# Shaping a nanobody against a biotin operon repressor

The target is the biotin operon repressor of Desulfoprunum benzoelyticum, possibly a single domain of it: MVEMLGEMLGEMLGETRYAILSRIQQNPEITTVKLAQELGLSTTAVEKQIGLLKEQGYLKRVGPAKGGHWQVVAG

The starting nanobody is: QVQLQESGGGLVQAGGSLRVSCAASGRTDSIRLTAWFRQAPGKEREFLAAMNRIGSTRYGDSVRGRFTISRDYAKNSVDLQLDGLRPEDTAVYYCAALVRTDYGTGYTLEVYWGQGTQVTVSS

Predicted structure:
């Protein structure tokens, strides 16, 4: 049972990351507040996932902190 | 340590609805996934639904579209809304928590179970 639930957790986390990347691909200027609202997640959870995606090389910020946009980078 | 307490079971007529709740206590910050299962007499436990810490959800095939998992922040519980109930949904409904405990060089995973709550659906 531990193995089944552990694998499920891993898959769900991968799905969440994919959902975030997909929404950003559709709207590169999307805010974390709007992302959280659309996905039914807290803004803290979205911010944490975005940070991880940046560290892992799946996202980068283009332009200034205000007024810039996200770019989805294929790993 | 994590303790789980289910509530909300009972007797309902076919077509009816119930809401079962899983309240967690103890080291609840260590819970990574909360899941609902059920077990009818003579059958194996069946996965119904799960929710992780960030609110992402997954459903078992047999209940997709009829059951909804959610978090109730007022009760600090993970709930399962059971709609369109049928006699074959009669079972004990169990809450499970996947708990991660960190230590210096790694972590452990364990599953904690509640005692279950009986749901009985009459025709």
């Amino acid at each position: 049972m531990v193995e089944m639930l552990g694998e499920m957790l891993g898959e769900m986390l991968g799905e969440t990351r994919y959902a975030i990347l997909s929404r950003i691909q559709q709207n590169p200027e999307i805010t974390t507040v709007k992302l959280a609202q659309e996905l039914g997640l807290s803004t803290t959870a979205v911010e944490k996932q975005i940070g991880l995606l940046k560290e892992q090389g799946y996202l980068k910020r283009v332009g200034p902190a205000k007024g810039g946009h996200w770019q989805v980078v294929a790993g | 340590q994590v303790q789980l307490q289910e509530s909300g079971g009972g007797l309902v007529q076919a077509g009816g609805s119930l809401r079962v709740s899983c309240a967690a206590s103890g080291r609840t910050d260590s819970i990574r996934l909360t899941a609902w299962f059920r077990q009818a007499p003579g059958k194996e436990r069946e996965f119904l639904a799960a929710m992780n810490r960030i609110g992402s959800t997954r459903y078992g095939d047999s209940v997709r579209g009829r059951f909804t998992i959610s978090r109730d922040y007022a009760k600090n519980s993970v709930d399962l809304q059971l709609d369109g109930l049928r006699p074959e949904d009669t079972a004990v409904y169990y809450c499970a928590a996947l708990v991660r405990t960190d230590y210096g060089t790694g972590y452990t995973l364990e599953v904690y179970w509640g005692q279950g709550t009986q749901v009985t659906v009459s025709s």

The site includes a helical stretch rich in methionine and leucine near the target's N-terminus, the region around Q25, the loop bearing Y58, and the C-terminal tail. Numbering runs sequentially along each chain and follows no antibody scheme. All structures and binding outcomes here are computed, not measured.

Each candidate is built on the best design so far, called the parent. Substitutions are always in the binder, whose variable loops are CDR1, CDR2 and CDR3.

## The binder's three loops

How should a candidate with L33F and A35R in CDR1 rank against the parent? The starting design has no reliable placement on the target, so none of its residues has assignable contacts. The candidate is predicted to rank below it and cannot be placed either. Both side chains grow and one gains a charge, but no contacts explain the loss.

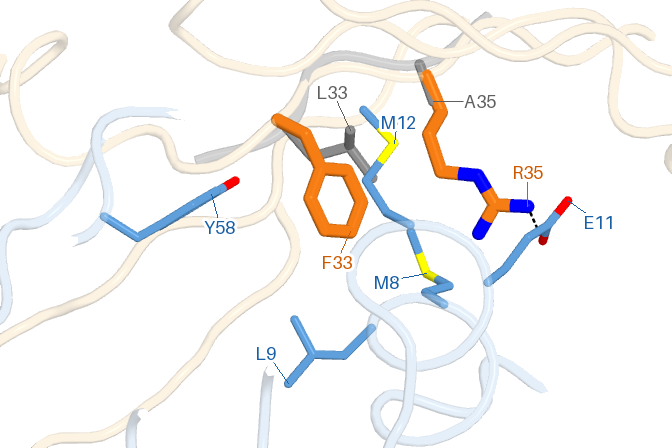
L33F and A35R near target M8, L9, E11, M12 and Y58, with the parent overlaid on the candidate's pose, old side chains gray, new ones orange and target residues blue. These views use one predicted model apiece and draw its polar contacts as dashes; the description keeps to bonds found in a majority of the models.

With I54D and R58N in CDR2, is binding tightened or loosened? Loosened, by the look of the prediction, and the pose stays uncertain. Losing a hydrophobic side chain or making the loop more negative might be responsible.

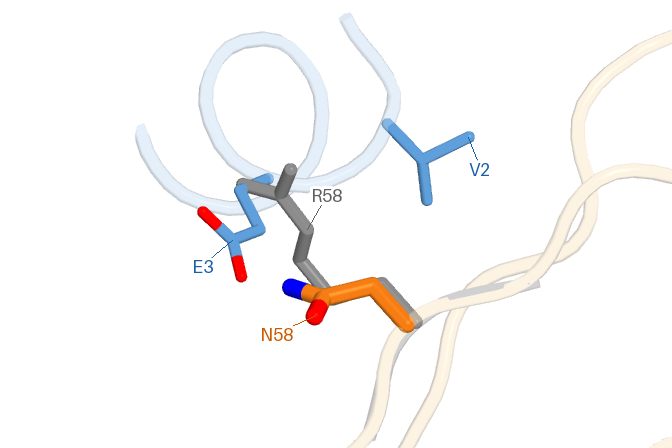
R58N near target V2 and E3, with the parent overlaid on the candidate's pose.

Is there a penalty when L33I in CDR1 accompanies I54D and R58N? Yes, one is predicted, again without a dependable pose. Changing the branching at position 33 does not rescue the CDR2 pair.

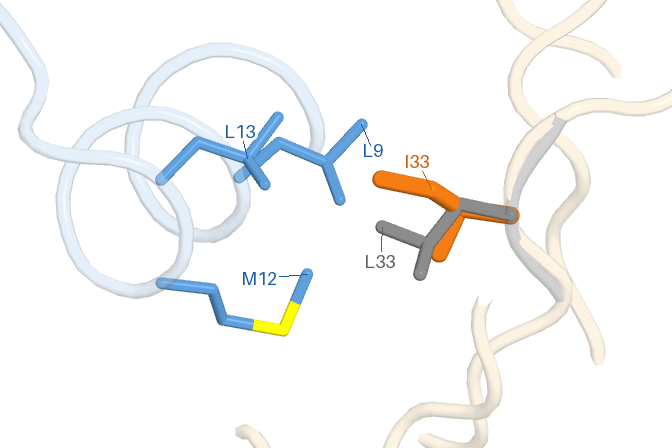
L33I near target L9, M12 and L13, with the parent overlaid on the candidate's pose.

Where do A50F and R58N in CDR2 place a candidate? Below the parent in predicted binding, with its contacts unresolved. R58N recurs in these losses, hinting that the arginine is useful, although it is not tested alone.

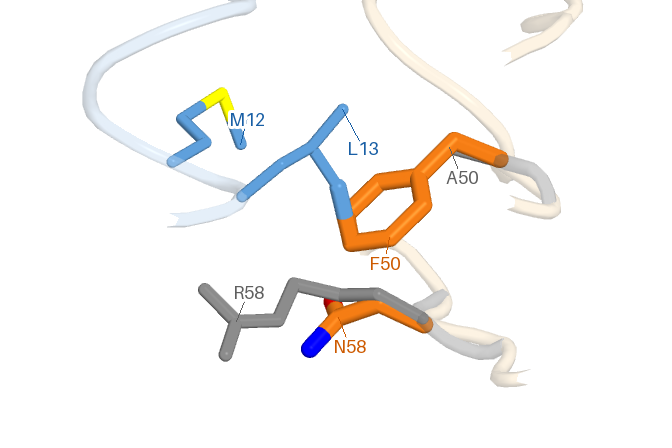
A50F and R58N near target M12 and L13, with the parent overlaid on the candidate's pose.

Do L33Y, S56A and L98P, one in each loop, tighten or loosen binding? The prediction is looser binding, and no clear pose emerges. Proline restricts the backbone and could distort CDR3, but its effect cannot be separated from the others.

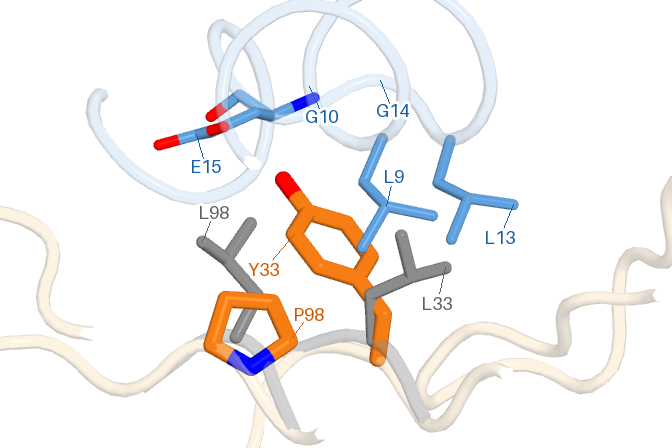
L33Y and L98P near target L9, G10, L13, G14 and E15, with the parent overlaid on the candidate's pose.

Any penalty from A35Q in CDR1 with L109I in CDR3? Yes, a computed one, so the starting design remains the parent. The first adds polar bulk and the second reshapes a hydrophobic side chain, but without a trustworthy pose the cause stays open.

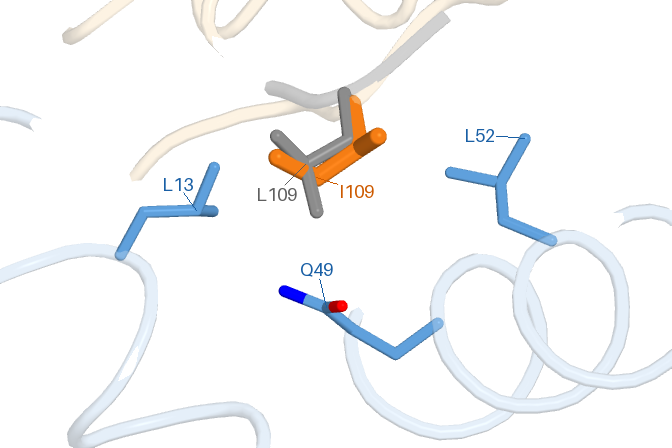
L109I near target L13, Q49 and L52, with the parent overlaid on the candidate's pose.

How does a candidate with I31L, I54L and L109R, again one per loop, rank? Above the parent in predicted binding, and it takes a definite pose. Binder L54 rests against target L13, T16, A45 and Q49. Binder R109 only grazes target V2 and G6, and L31 makes no lasting contact. Leucine's fit on a partly hydrophobic patch is a plausible reason, though no substitution is isolated. All three carry forward.

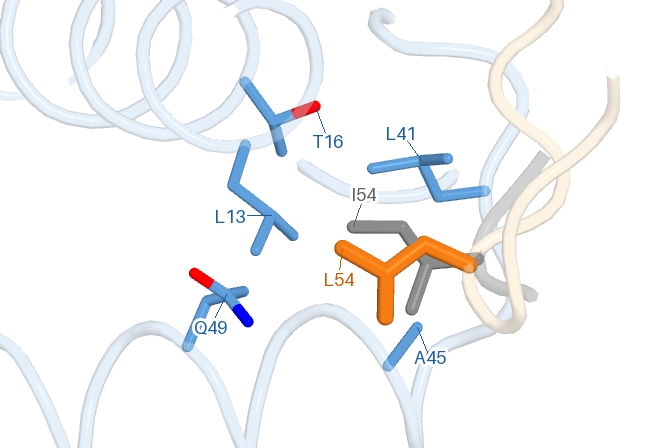
I54L with target L13, T16, L41, A45 and Q49.

## Around target L9 and M12

With S30L and R32S in CDR1 and Y107F in CDR3, is binding tightened or loosened? In the parent, R32 lies against target L9, while S30 and Y107 have no stable partners. Binding is predicted to loosen, and the pose becomes uncertain. Any of the three could be the cause.

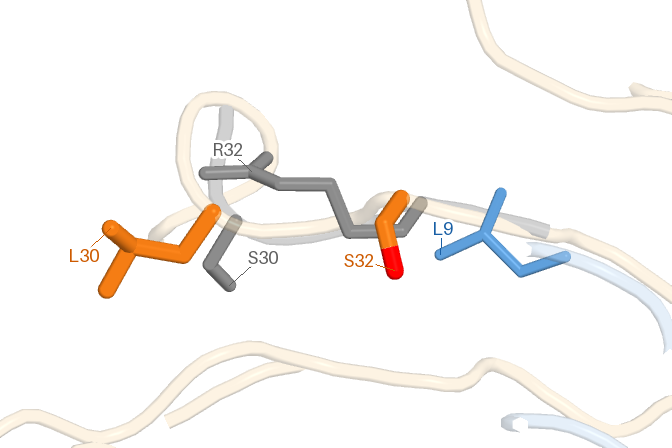
R32S and S30L with target L9.

Is there a cost to R32K in CDR1 with T57N in CDR2? Binder R32 contacts target L9, and binder T57 just brushes target M12. Yes, a cost is predicted, and the binder loses its defined placement. Keeping a positive charge at position 32 is apparently not enough to protect this pair.

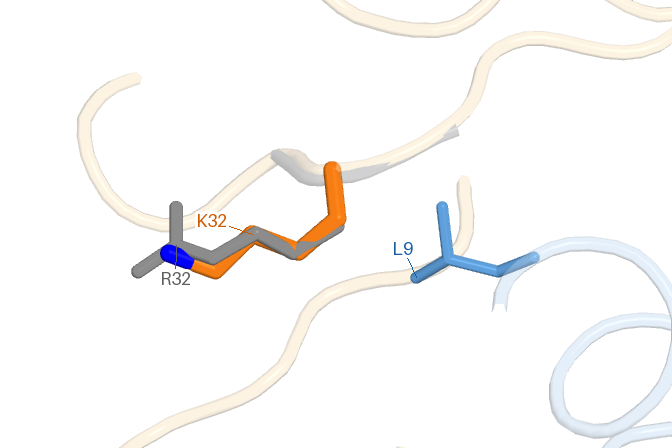
R32K near target L9, with the candidate overlaid on the parent's pose.

Where does a candidate with N52W, S56I and E110L rank? In CDR2, N52 sits against target M12 and S56 hydrogen-bonds to target T16, while in CDR3, E110 skims target V2. Its predicted binding falls below the parent's, with no reliable pose. Tryptophan may crowd the methionine, and isoleucine lacks serine's hydrogen-bonding hydroxyl.

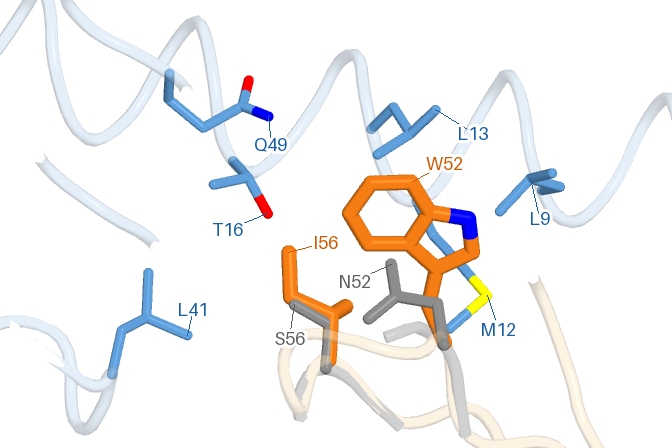
N52W and S56I near target L9, M12, L13, T16, L41 and Q49, with the candidate overlaid on the parent's pose.

Do S30L and Y107F on their own tighten or loosen binding? Neither original residue holds a steady contact with the target. The pair is predicted to loosen binding and leaves the pose unresolved. The parent's contacts do not explain why.

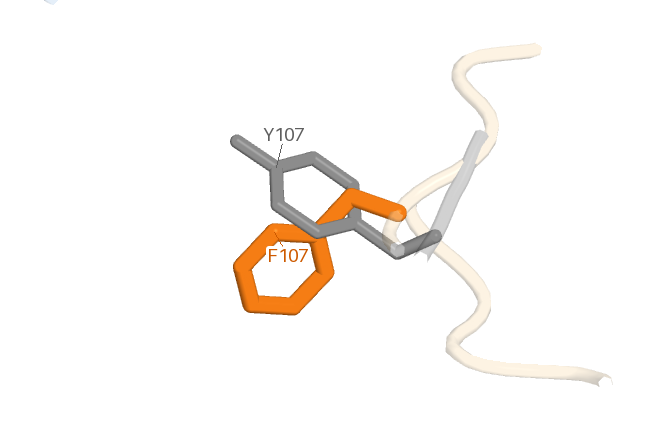
Y107F, with the candidate overlaid on the parent's pose and no target residue close enough to draw.

Any penalty from pairing R32S with Y107F? Binder R32 leans on target L9, and Y107 has no regular partner. None is predicted; the pair brings a large bonus, and both substitutions carry forward.

The pose shifts. Binder S32 still touches target L9, hydrogen-bonds through its own backbone to target Y58, and bonds to the backbone of target A74. Binder F107 settles against target Q25. Binder R53 gains hydrogen bonds to the target's Q56 backbone and Y58, and lies against target G57. Meanwhile, binder L33 leaves target L9, and binder L54 leaves target A45 and Q49.

The small serine may let CDR1 approach the target's loop and tail, though F107 may share the credit. This candidate differs from the earlier S30L, R32S and Y107F combination only in keeping S30, so leucine at position 30 is the liability in that background.

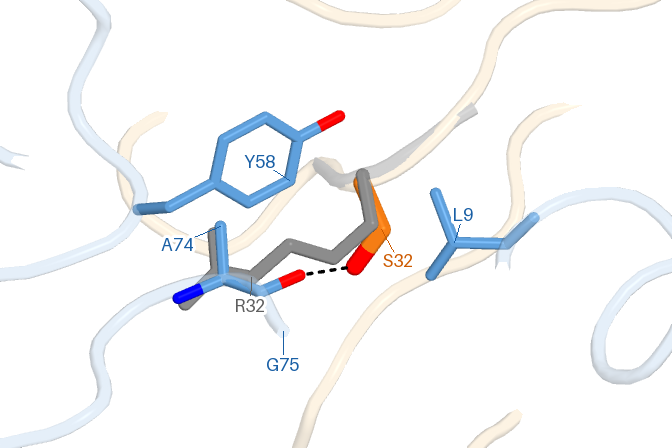
R32S with target L9, Y58, A74 and G75, with the parent overlaid on the candidate's pose.

## The target's tail and Q25

How should S30N, S32N and F107I together be ranked? Binder S30 hydrogen-bonds to the backbone of target V73, S32 engages target L9, Y58 and A74, and F107 rests on target Q25. Predicted binding is far below the parent's, and no firm pose remains. Asparagine may be too long for the bonds the serines make, and isoleucine lacks the flat face of a ring.

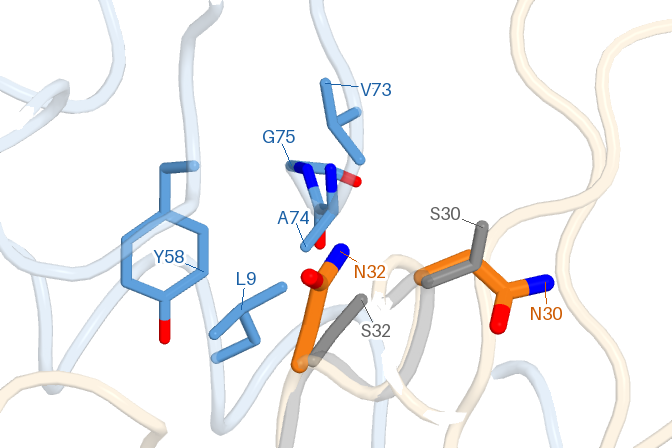
S30N and S32N near target L9, Y58, V73, A74 and G75, with the candidate overlaid on the parent's pose.

With D29N in CDR1 and D102A in CDR3, is binding tightened or loosened? Binder D29 lightly contacts target G57, V73 and A74, and D102 brushes target Q71 and V72. Tightened, according to the prediction, and both substitutions carry forward.

Binder N29 keeps the same glancing contacts, and A102 has no steady ones. Binder S32 moves its hydrogen bond from the backbone of target A74 to that of G75, binder R100 also bonds to the G75 backbone, and binder L33 regains target L9. Removing two negative charges may ease the approach of the target's terminal carboxylate, which would be absent here if the natural chain continues.

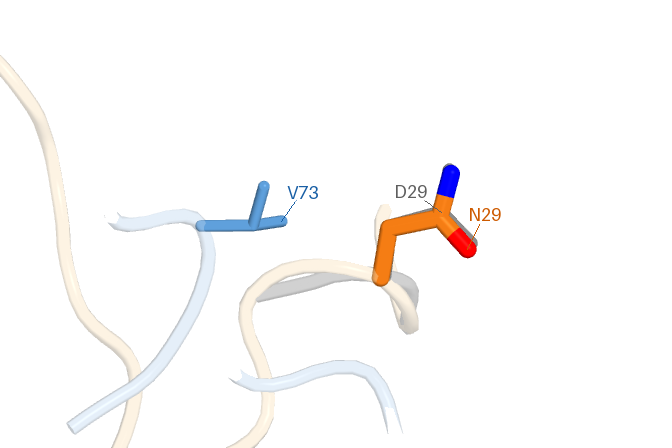
D29N with target V73.

Any penalty from A50R in CDR2 with R100H in CDR3? Binder A50 touches target M12. Binder R100 hydrogen-bonds to target Q25 and the backbones of V72 and G75, while lying along the tail. Yes, a large penalty is predicted, and the pose is no longer dependable. Histidine probably cannot match arginine's reach, and arginine at position 50 could crowd a hydrophobic contact. Either might suffice.

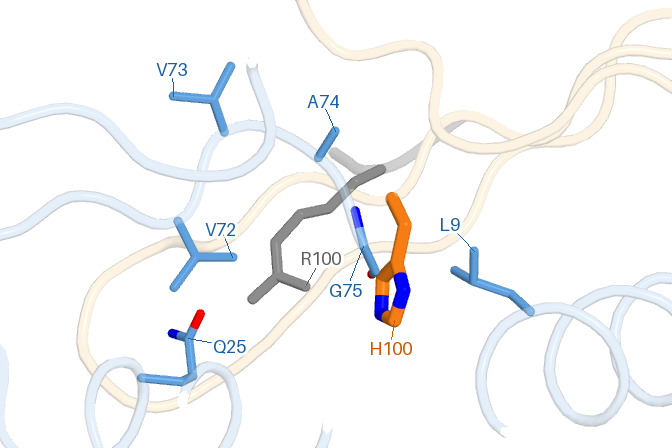
R100H near target L9, Q25 and V72 to G75, with the candidate overlaid on the parent's pose.

## The CDR2 contact patch

Where do N29S, N52F and L54I leave a candidate? Binder N29 grazes target G57, V73 and A74, binder N52 meets target M12, and binder L54 nestles among target L13, R17, L52, Q56 and Y58. It ranks far below the parent in predicted binding and cannot be placed with confidence. The result echoes the loss with N52W and the gain with I54L, suggesting that position 52 has little room for a ring and position 54 prefers leucine's shape. Neither effect is isolated, and N29S may contribute.

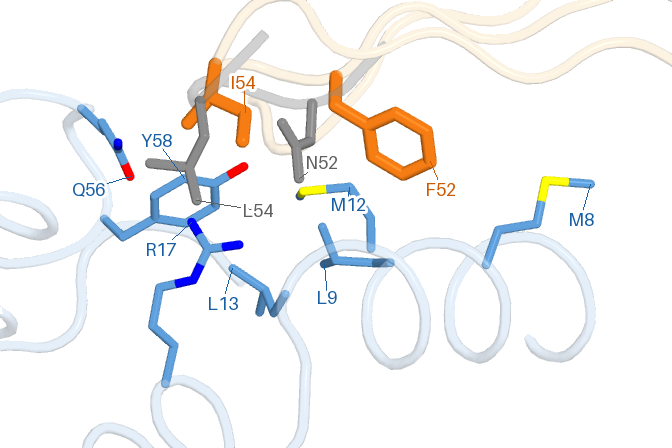
L54I and N52F near target M8, L9, M12, L13, R17, Q56 and Y58, with the candidate overlaid on the parent's pose.

## The whole interface

The best design carries D29N, I31L, R32S, I54L, D102A, Y107F and L109R. It has a confidently modelled interface and is predicted to bind far better than the starting nanobody.

Its sequence is: QVQLQESGGGLVQAGGSLRVSCAASGRTNSLSLTAWFRQAPGKEREFLAAMNRLGSTRYGDSVRGRFTISRDYAKNSVDLQLDGLRPEDTAVYYCAALVRTAYGTGFTREVYWGQGTQVTVSS

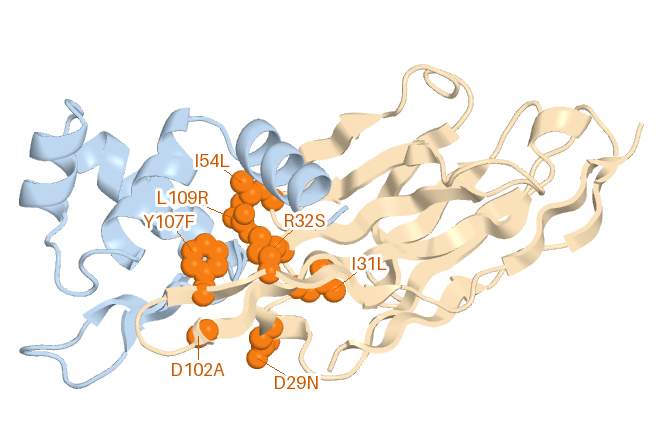
The final complex, with the target pale blue, the binder pale orange and side chains that differ from the start as orange spheres.

The predictions favor a hydrophobic cover for the target's N-terminal stretch, from M1 to M12. Binder L33, A50, L98 and V111 supply it, together with framework F37, F47 and W113. Binder R58 lies against target M8 and M12 and forms a salt bridge with target E11. Around target Y58, the favored arrangement is a leucine at binder position 54 beside the hydrogen-bonding R53.

At the target's tail, the predictions favor hydrogen-bond donors for the exposed backbone: small serines at binder positions 30 and 32, and long arginines at 100 and 109. Target Q25 is met by binder R100, the backbone of T105 and the ring of F107.

The predictions argue against leucine at binder position 30. More tentatively, because these substitutions come in groups, they disfavor larger side chains at 32, bulk at 50 and 52, isoleucine or aspartate at 54, loss of the arginines at 58 and 100, and acidic residues beside the target's tail.